# Varying a nanobody against a Kribbella DUF1902 protein

Our target is a DUF1902 domain-containing protein from Kribbella.

Target sequence: MKLKVRVVHYRCQGRDCWYADIDDADDRQPDDPFWFADGCRTQAEAITAACTQLAVLDQAVAAGTHPRRISETQSRTAAA

Starting nanobody, numbered sequentially along the chain: EVQLVESGGGLVQPGRSLTLSCAASGFTYRIYFMGWYRQAPGKQRELVAAIMGSSINYADSVKGRFTISRDNAKNSIYLQMNSLRPEDTALYYCALSEEEEEDGVLYMDIYWGQGTQVTVSS

The two are predicted to dock like this:
């Protein structure tokens, strides 16, 4: 399993916002990633959060643990 | 093929300094994120320091002791580690992201080095 970070810029209430998630590069499910952060105020903030979590997830994958998607661990708000 | 080569690790006494180096090659796309992570035995890999454009981030445990720097012309980063402590003992990894933009979305592939061992002991 190869993990990939996606970072999306969008406008929210007249200001710039960034969203990031981590997903399986070979089986992407954009509405059901392994992890996400939304509402970051800078691109650097979003990337830092994603890369910090990626270190945890990559270690788990290397140890044979399959990451759980958001739908498998907790309810996601309204994004579906 | 992206390659990351770490160097500068070693065995040092507490209170001493080391400089880690990481040189990147083989990338096709722009590199935005470059950083250092570490993993001590029995612990999770943690972010130590990162550079993203002009932004720099440090873990709280190393602030004031470690300094990250970047040479964009060489696609290299450095970690100056001062006042080393036994708890800094770990395998230190360089990481970078190759970025690609598609339809307004930034995709990032993260690449890891093999690591360089830092051991702080009497």
């Amino acid at each position: 399993m190869k993990l990939k970070v996606r970072v999306v810029h969008y406008r929210c209430q007249g200001r710039d916002c960034w969203y990031a998630d981590i997903d399986d590069a070979d089986d992407r499910q954009p509405d059901d990633p392994f992890w996400f952060a939304d509402g970051c105020r800078t691109q650097a903030e979003a990337i830092t959060a994603a890369c910090t979590q990626l270190a945890v997830l990559d270690q788990a994958v290397a140890a044979g643990t399959h990451p759980r998607r958001i739908s498998e661990t907790q309810s996601r708000t309204a994004a579906a | 093929e992206v390659q990351l080569v770490e160097s500068g690790g070693g065995l040092v006494q507490p209170g001493r300094s080391l400089t880690l180096s990481c040189a990147a090659s083989g990338f096709t796309y722009r590199i935005y994120f470059m950083g250092w992570y570490r993993q001590a035995p029995g612990k999770q890999r943690e972010l130590v320091a990162a550079i993203m454009g002009s932004s720099i981030n440090y873990a709280d445990s190393v602030k004031g002791r470690f300094t990250i720097s970047r040479d964009n012309a060489k696609n290299s980063i450095y970690l100056q580690m001062n006042s080393l402590r036994p708890e800094d003992t770990a395998l230190y990894y360089c990481a970078l992201s190759e970025e690609e933009e598609e339809d307004g979305v930034l995709y990032m592939d993260i690449y890891w080095g093999q690591g360089t061992q830092v051991t702080v002991s009497s």

Every structure and outcome we discuss is a computed prediction, with no measured affinity behind it.

## 1. Y107R

We begin in the binder's CDR3 with Y107R, replacing a tyrosine that rests against the target's Arg6. Predicted affinity decreases, so the starting nanobody remains our working design. The variant cannot be placed reliably, which leaves repulsion between the two arginines as only a guess.

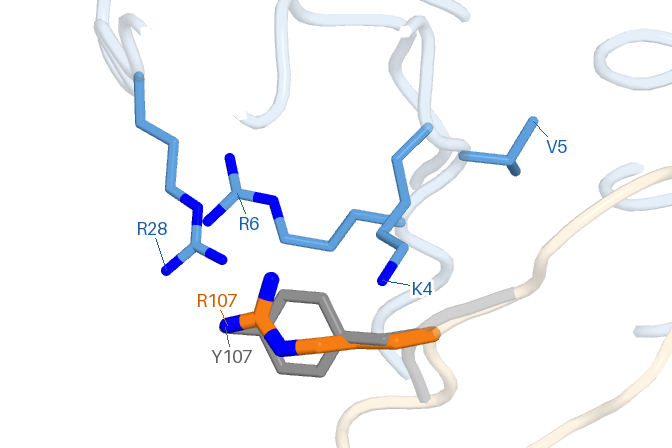
Y107R near target Lys4, Val5, Arg6 and Arg28, with the old side chain gray, the new one orange and target residues blue. In every panel, a dashed line is a polar contact in that particular model; the text follows the consensus of the predictions, so the two can differ.

## 2. Y107F

Y107F takes the hydroxyl off that same tyrosine beside target Arg6. Predicted affinity is about the same, and we keep tyrosine. Phenylalanine touches target Lys4, Arg6 and Arg28, suggesting that the ring does most of the work.

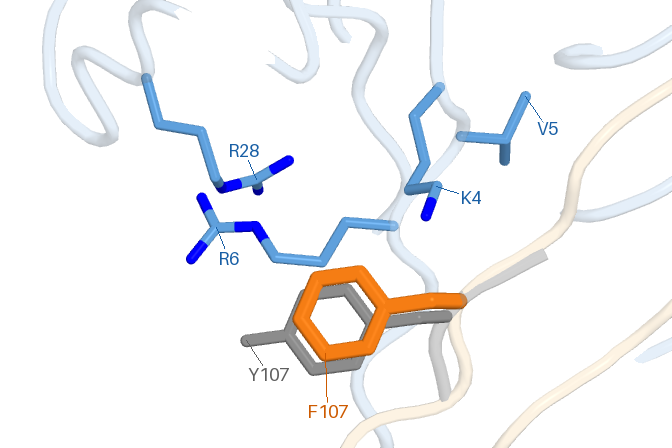
Y107F with target Lys4, Val5, Arg6 and Arg28.

## 3. M52N

Now to CDR2, where M52N puts a polar amide in place of a methionine touching Ala44 and Ile47 on the target's helix. Predicted affinity hardly moves, so methionine stays. Asparagine keeps both contacts and hydrogen-bonds to target Thr48, a gain perhaps offset by the cost of burying a polar group.

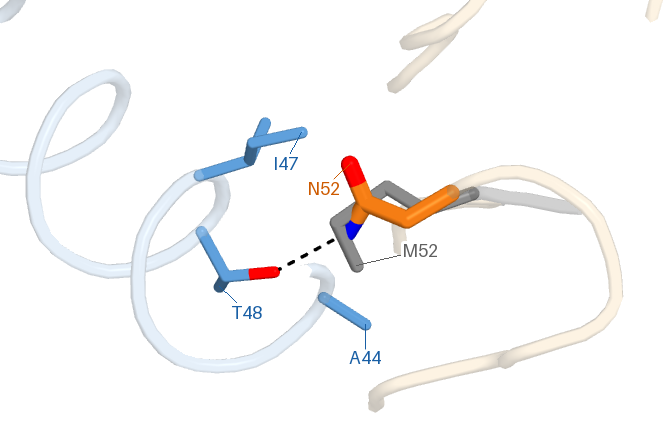
M52N with target Ala44, Ile47 and Thr48.

## 4. M52V

M52V offers target Ala44 and Ile47 a short, branched side chain instead of methionine. Predicted affinity is much higher, and valine enters the working design. It touches the same two residues, while binder Tyr32 gains contact with target Gln43. A compact, less flexible hydrophobic group may let the surfaces settle together.

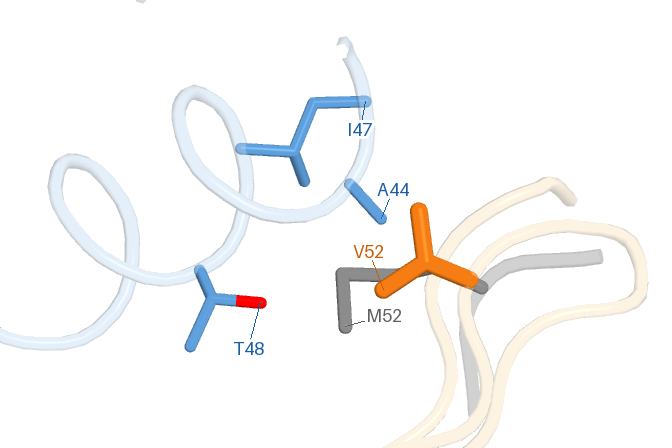
M52V with target Ala44, Ile47 and Thr48.

## 5. I110M

Binder Ile110 meets the helix farther along, at target Cys51 and Leu54. With I110M, predicted affinity is essentially unchanged, and we retain isoleucine. Methionine reaches the same partners, so this patch seems to accept either hydrophobic shape.

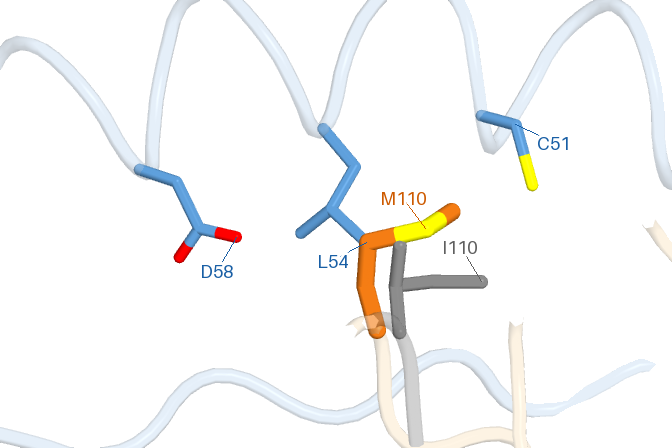
I110M with target Cys51, Leu54 and Asp58.

## 6. F33L

In CDR1, F33L removes a ring lying against target Ile47 and Cys51. Predicted affinity is lower, and the working design is unchanged. Leucine reaches only Cys51, and binder Tyr37 trades a hydrogen bond to that residue's backbone for contact with target Thr52. Either loss could contribute.

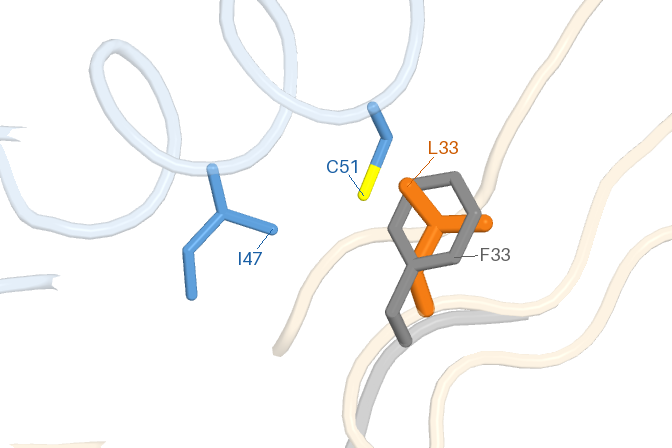
F33L with target Ile47 and Cys51.

## 7. Y107G

In our current working design, Tyr107 touches target Lys4, Arg6 and Arg28. Y107G removes its side chain altogether. Predicted affinity decreases sharply, so we keep tyrosine. Glycine only grazes target Lys4 and Val5, and the lost packing, perhaps with a looser backbone, probably explains the drop.

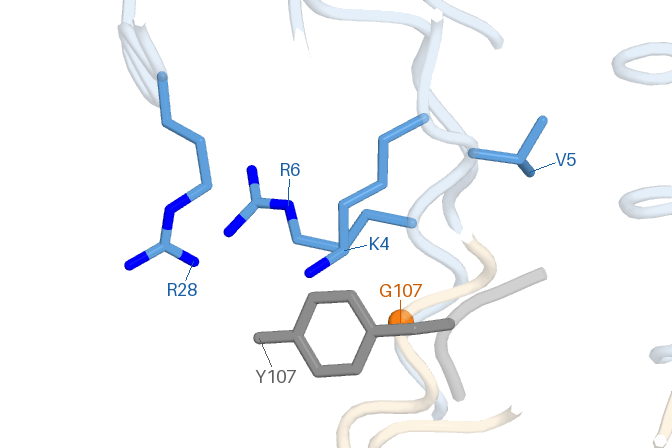
Y107G with target Lys4, Val5, Arg6 and Arg28.

## 8. L106Y

Next door, binder Leu106 sits against target Val7 and shares a backbone hydrogen bond with it. With L106Y, predicted affinity is far lower, and leucine stays. The backbone bond survives, but the side chain now meets target Trp18 instead of Val7. The larger ring may not fit where leucine does.

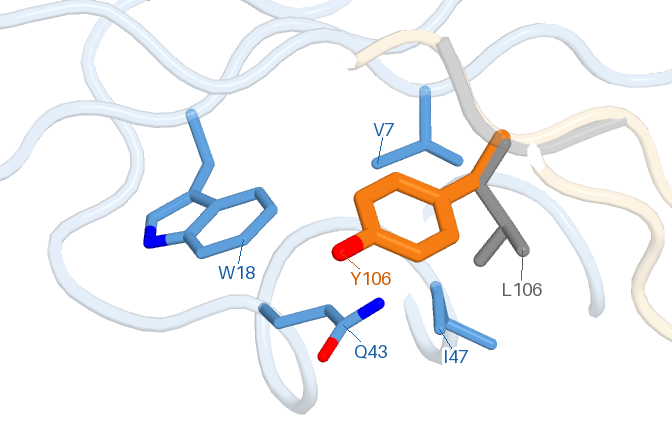
L106Y with target Val7, Trp18, Gln43 and Ile47.

## 9. Y107I

Y107I swaps the ring lying across target Lys4, Arg6 and Arg28 for a branched aliphatic group. Predicted affinity decreases, and we set the mutation aside. Isoleucine retains only Arg6, although binder Asp109 gains packing against Lys4. A flat ring probably covers these long, positively charged side chains better.

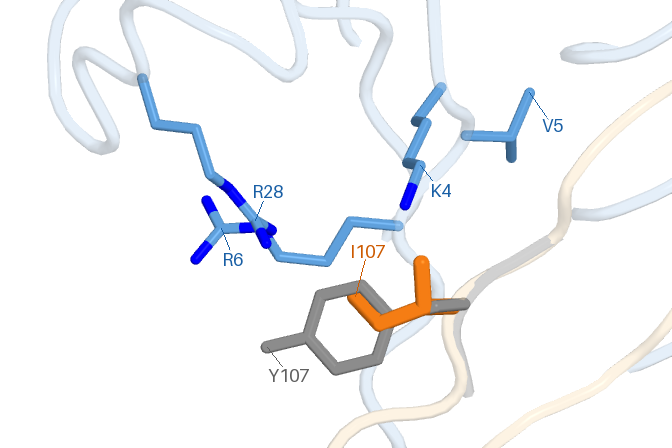
Y107I with target Lys4, Val5, Arg6 and Arg28.

## 10. V52L, V105L and L106P

This step combines V52L, V105L and L106P. Binder Val52 touches target Ala44 and Ile47, binder Val105 touches target Arg6 and Val8, and binder Leu106 pairs with target Val7. Predicted affinity is much lower, and we adopt none of them.

There is no trustworthy model of the complex to inspect. Proline lacks a backbone amide hydrogen and could disrupt the pairing with Val7, but we cannot single out one mutation.

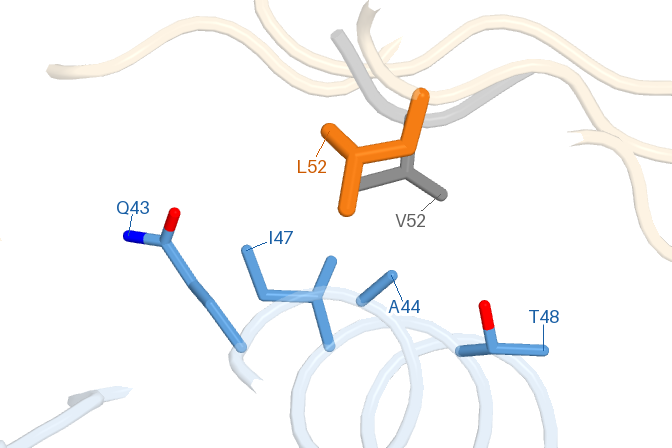
V52L with target Gln43, Ala44, Ile47 and Thr48.

## 11. Y32I, F33L and M108L

Here we combine Y32I, F33L and M108L. All three original residues touch target Ile47. Binder Tyr32 also hydrogen-bonds to target Gln43, Phe33 meets target Cys51, and Met108 contacts target Val5 through both side chain and backbone. Predicted affinity increases, and all three join the working design.

Ile32 keeps Ile47 but gives up Gln43, Leu33 keeps only Cys51, and Leu108 preserves methionine's contacts. Binder Tyr37 moves its hydrogen bond from the Cys51 backbone to target Thr52. Since F33L alone lowers predicted affinity, the other mutations may outweigh it or change how it fits, but the credit belongs to the set.

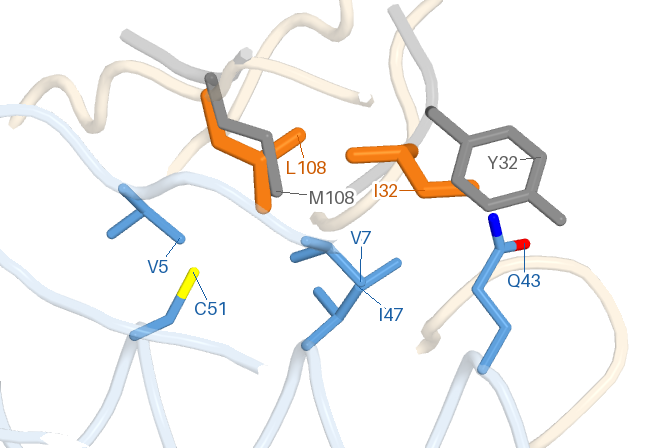
M108L and Y32I with target Val5, Val7, Gln43, Ile47 and Cys51.

## 12. S55F

S55F places a ring where a CDR2 serine just brushes target Ala44. Predicted affinity holds roughly steady, so serine remains. Phenylalanine does make fuller contact with Ala44, which reminds us that added contact need not improve a prediction.

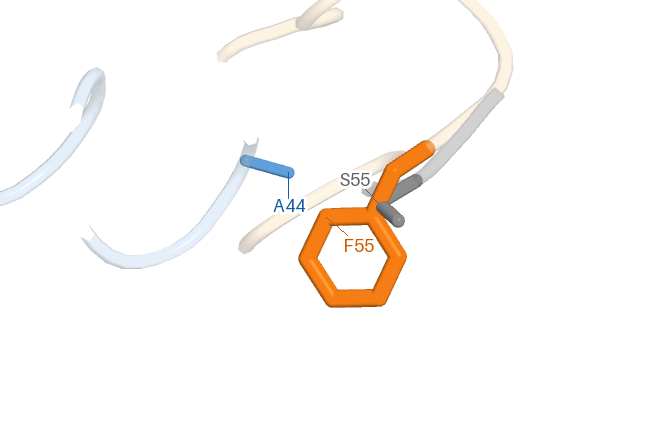
S55F with target Ala44.

## 13. V52L, V105I and Y107W

V52L, V105I and Y107W each enlarge a binder side chain. Val52 faces target Ala44 and Ile47, Val105 faces target Arg6 and Val8, and Tyr107 now faces target Lys4 and Arg6. Predicted affinity is lower, and we leave all three behind.

Those contacts persist, and tryptophan adds target Arg28. However, binder Tyr37 and Gln39 lose their hydrogen bonds to target Thr52 and Gln59, respectively. The combined bulk may shift how the nanobody sits.

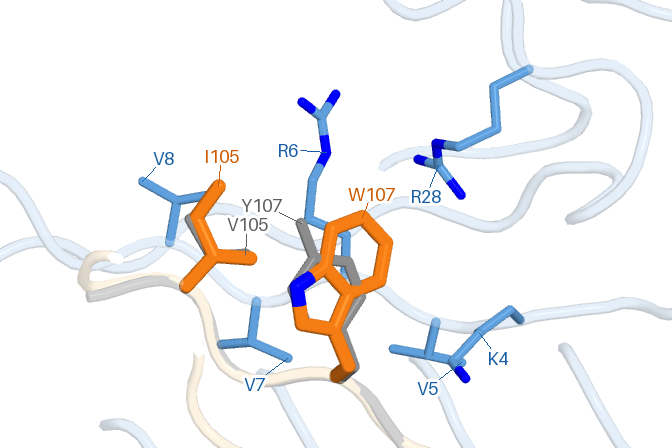
Y107W and V105I with target Lys4, Val5, Arg6, Val7, Val8 and Arg28.

## 14. S97A

S97A removes the hydroxyl from a CDR3 serine in glancing contact with target Cys51. Predicted affinity is higher, and we carry alanine forward. Its own contact remains marginal, but binder Tyr37 now leans on Cys51, and binder Arg45 hydrogen-bonds to the backbone of target Ala55. The benefit may be indirect, through better seating of the framework.

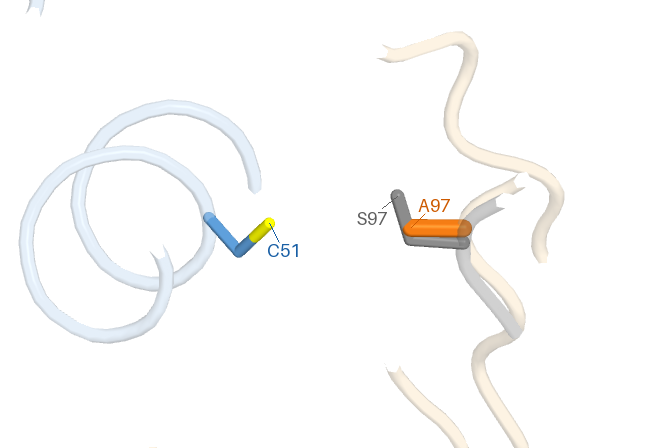
S97A with target Cys51.

## 15. V52F

V52F introduces an aromatic ring where valine meets target Ala44 and Ile47. Predicted affinity decreases steeply, so valine stays. Phenylalanine keeps both partners and adds target Gln43, yet the two framework contacts gained in the previous step disappear, as does binder Arg45's contact with target Gln59. The ring plausibly props the surfaces apart.

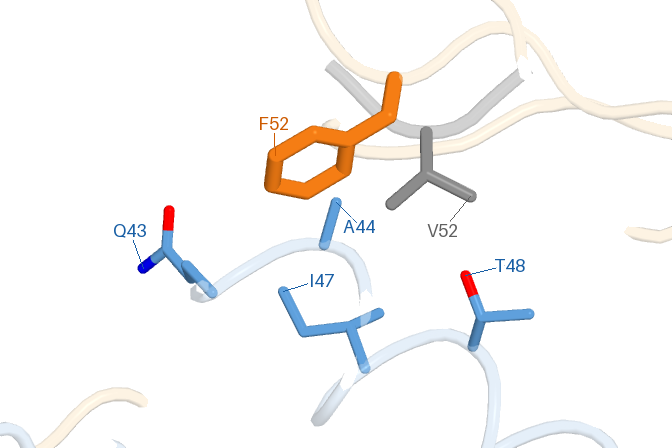
V52F with target Gln43, Ala44, Ile47 and Thr48.

## 16. L108G

Binder Leu108 spans the target's strand and helix, touching Val5 and Ile47 while its backbone hydrogen-bonds to Val5. With L108G, predicted affinity is far lower, and we keep leucine. Only the backbone bond remains at this position, suggesting that strand pairing needs the support of a hydrophobic side chain.

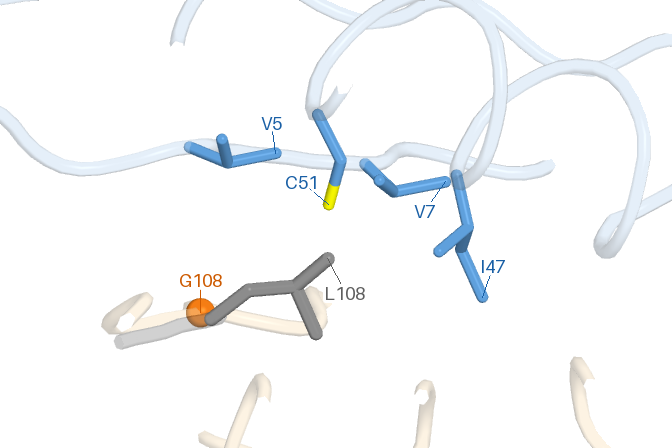
L108G with target Val5, Val7, Ile47 and Cys51.

## 17. N57Y

N57Y replaces a CDR2 asparagine that hydrogen-bonds to target Thr48. Predicted affinity decreases, so asparagine stays. Tyrosine touches Thr48 without that bond. Binder Tyr37 regains its bond to the target's Cys51 backbone but leaves Thr52, and binder Arg45 loses its bond to target Ala55 and its contact with Gln59. A small polar partner seems to suit this spot better.

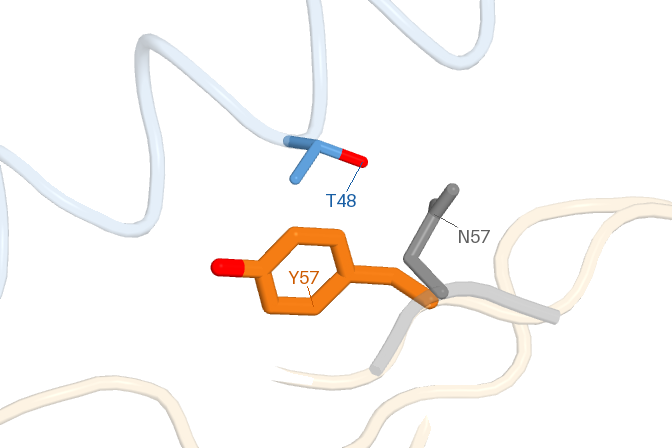
N57Y with target Thr48.

## What this target wants from a binder

Our best design carries Y32I, F33L, M52V, S97A and M108L. Its interface is confidently modelled, and its predicted affinity is much higher than that of the start.

Final sequence: EVQLVESGGGLVQPGRSLTLSCAASGFTYRIILMGWYRQAPGKQRELVAAIVGSSINYADSVKGRFTISRDNAKNSIYLQMNSLRPEDTALYYCALAEEEEEDGVLYLDIYWGQGTQVTVSS

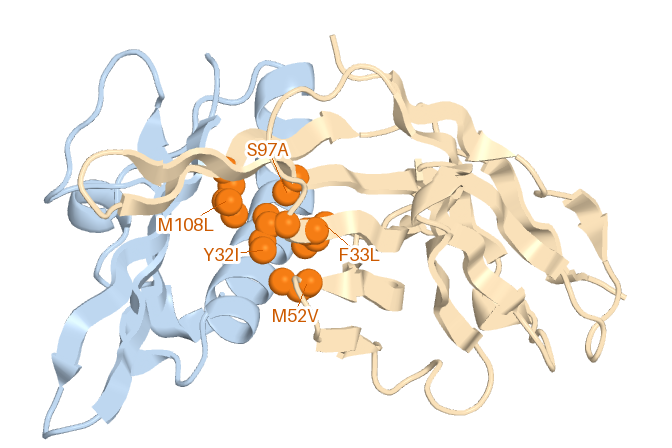
The final complex, with the target pale blue, the binder pale orange and side chains that differ from the start as orange spheres.

Along the target's strand, the predictions favor a CDR3 that pairs backbone to backbone with Val5 and Val7, supported by leucines at binder positions 108 and 106. Between them, tyrosine or phenylalanine at 107 covers the target's basic side chains, while binder Asp109 forms a salt bridge with target Lys4.

Along the helix, they favor modest hydrophobic groups on the binder: valine at 52, alanine at 97, isoleucine or methionine at 110, and Ile32 and Leu33 in combination with Leu108. Binder Asn57 supplies a hydrogen bond, as do the unvaried framework residues Gln39, Arg45 and Trp112.

They disfavor glycine at 107 or 108, arginine or isoleucine at 107, and the aromatic rings tried at 52, 57 and 106. Overall, the predictions favor side chains that fill the available space while letting the framework stay against the helix.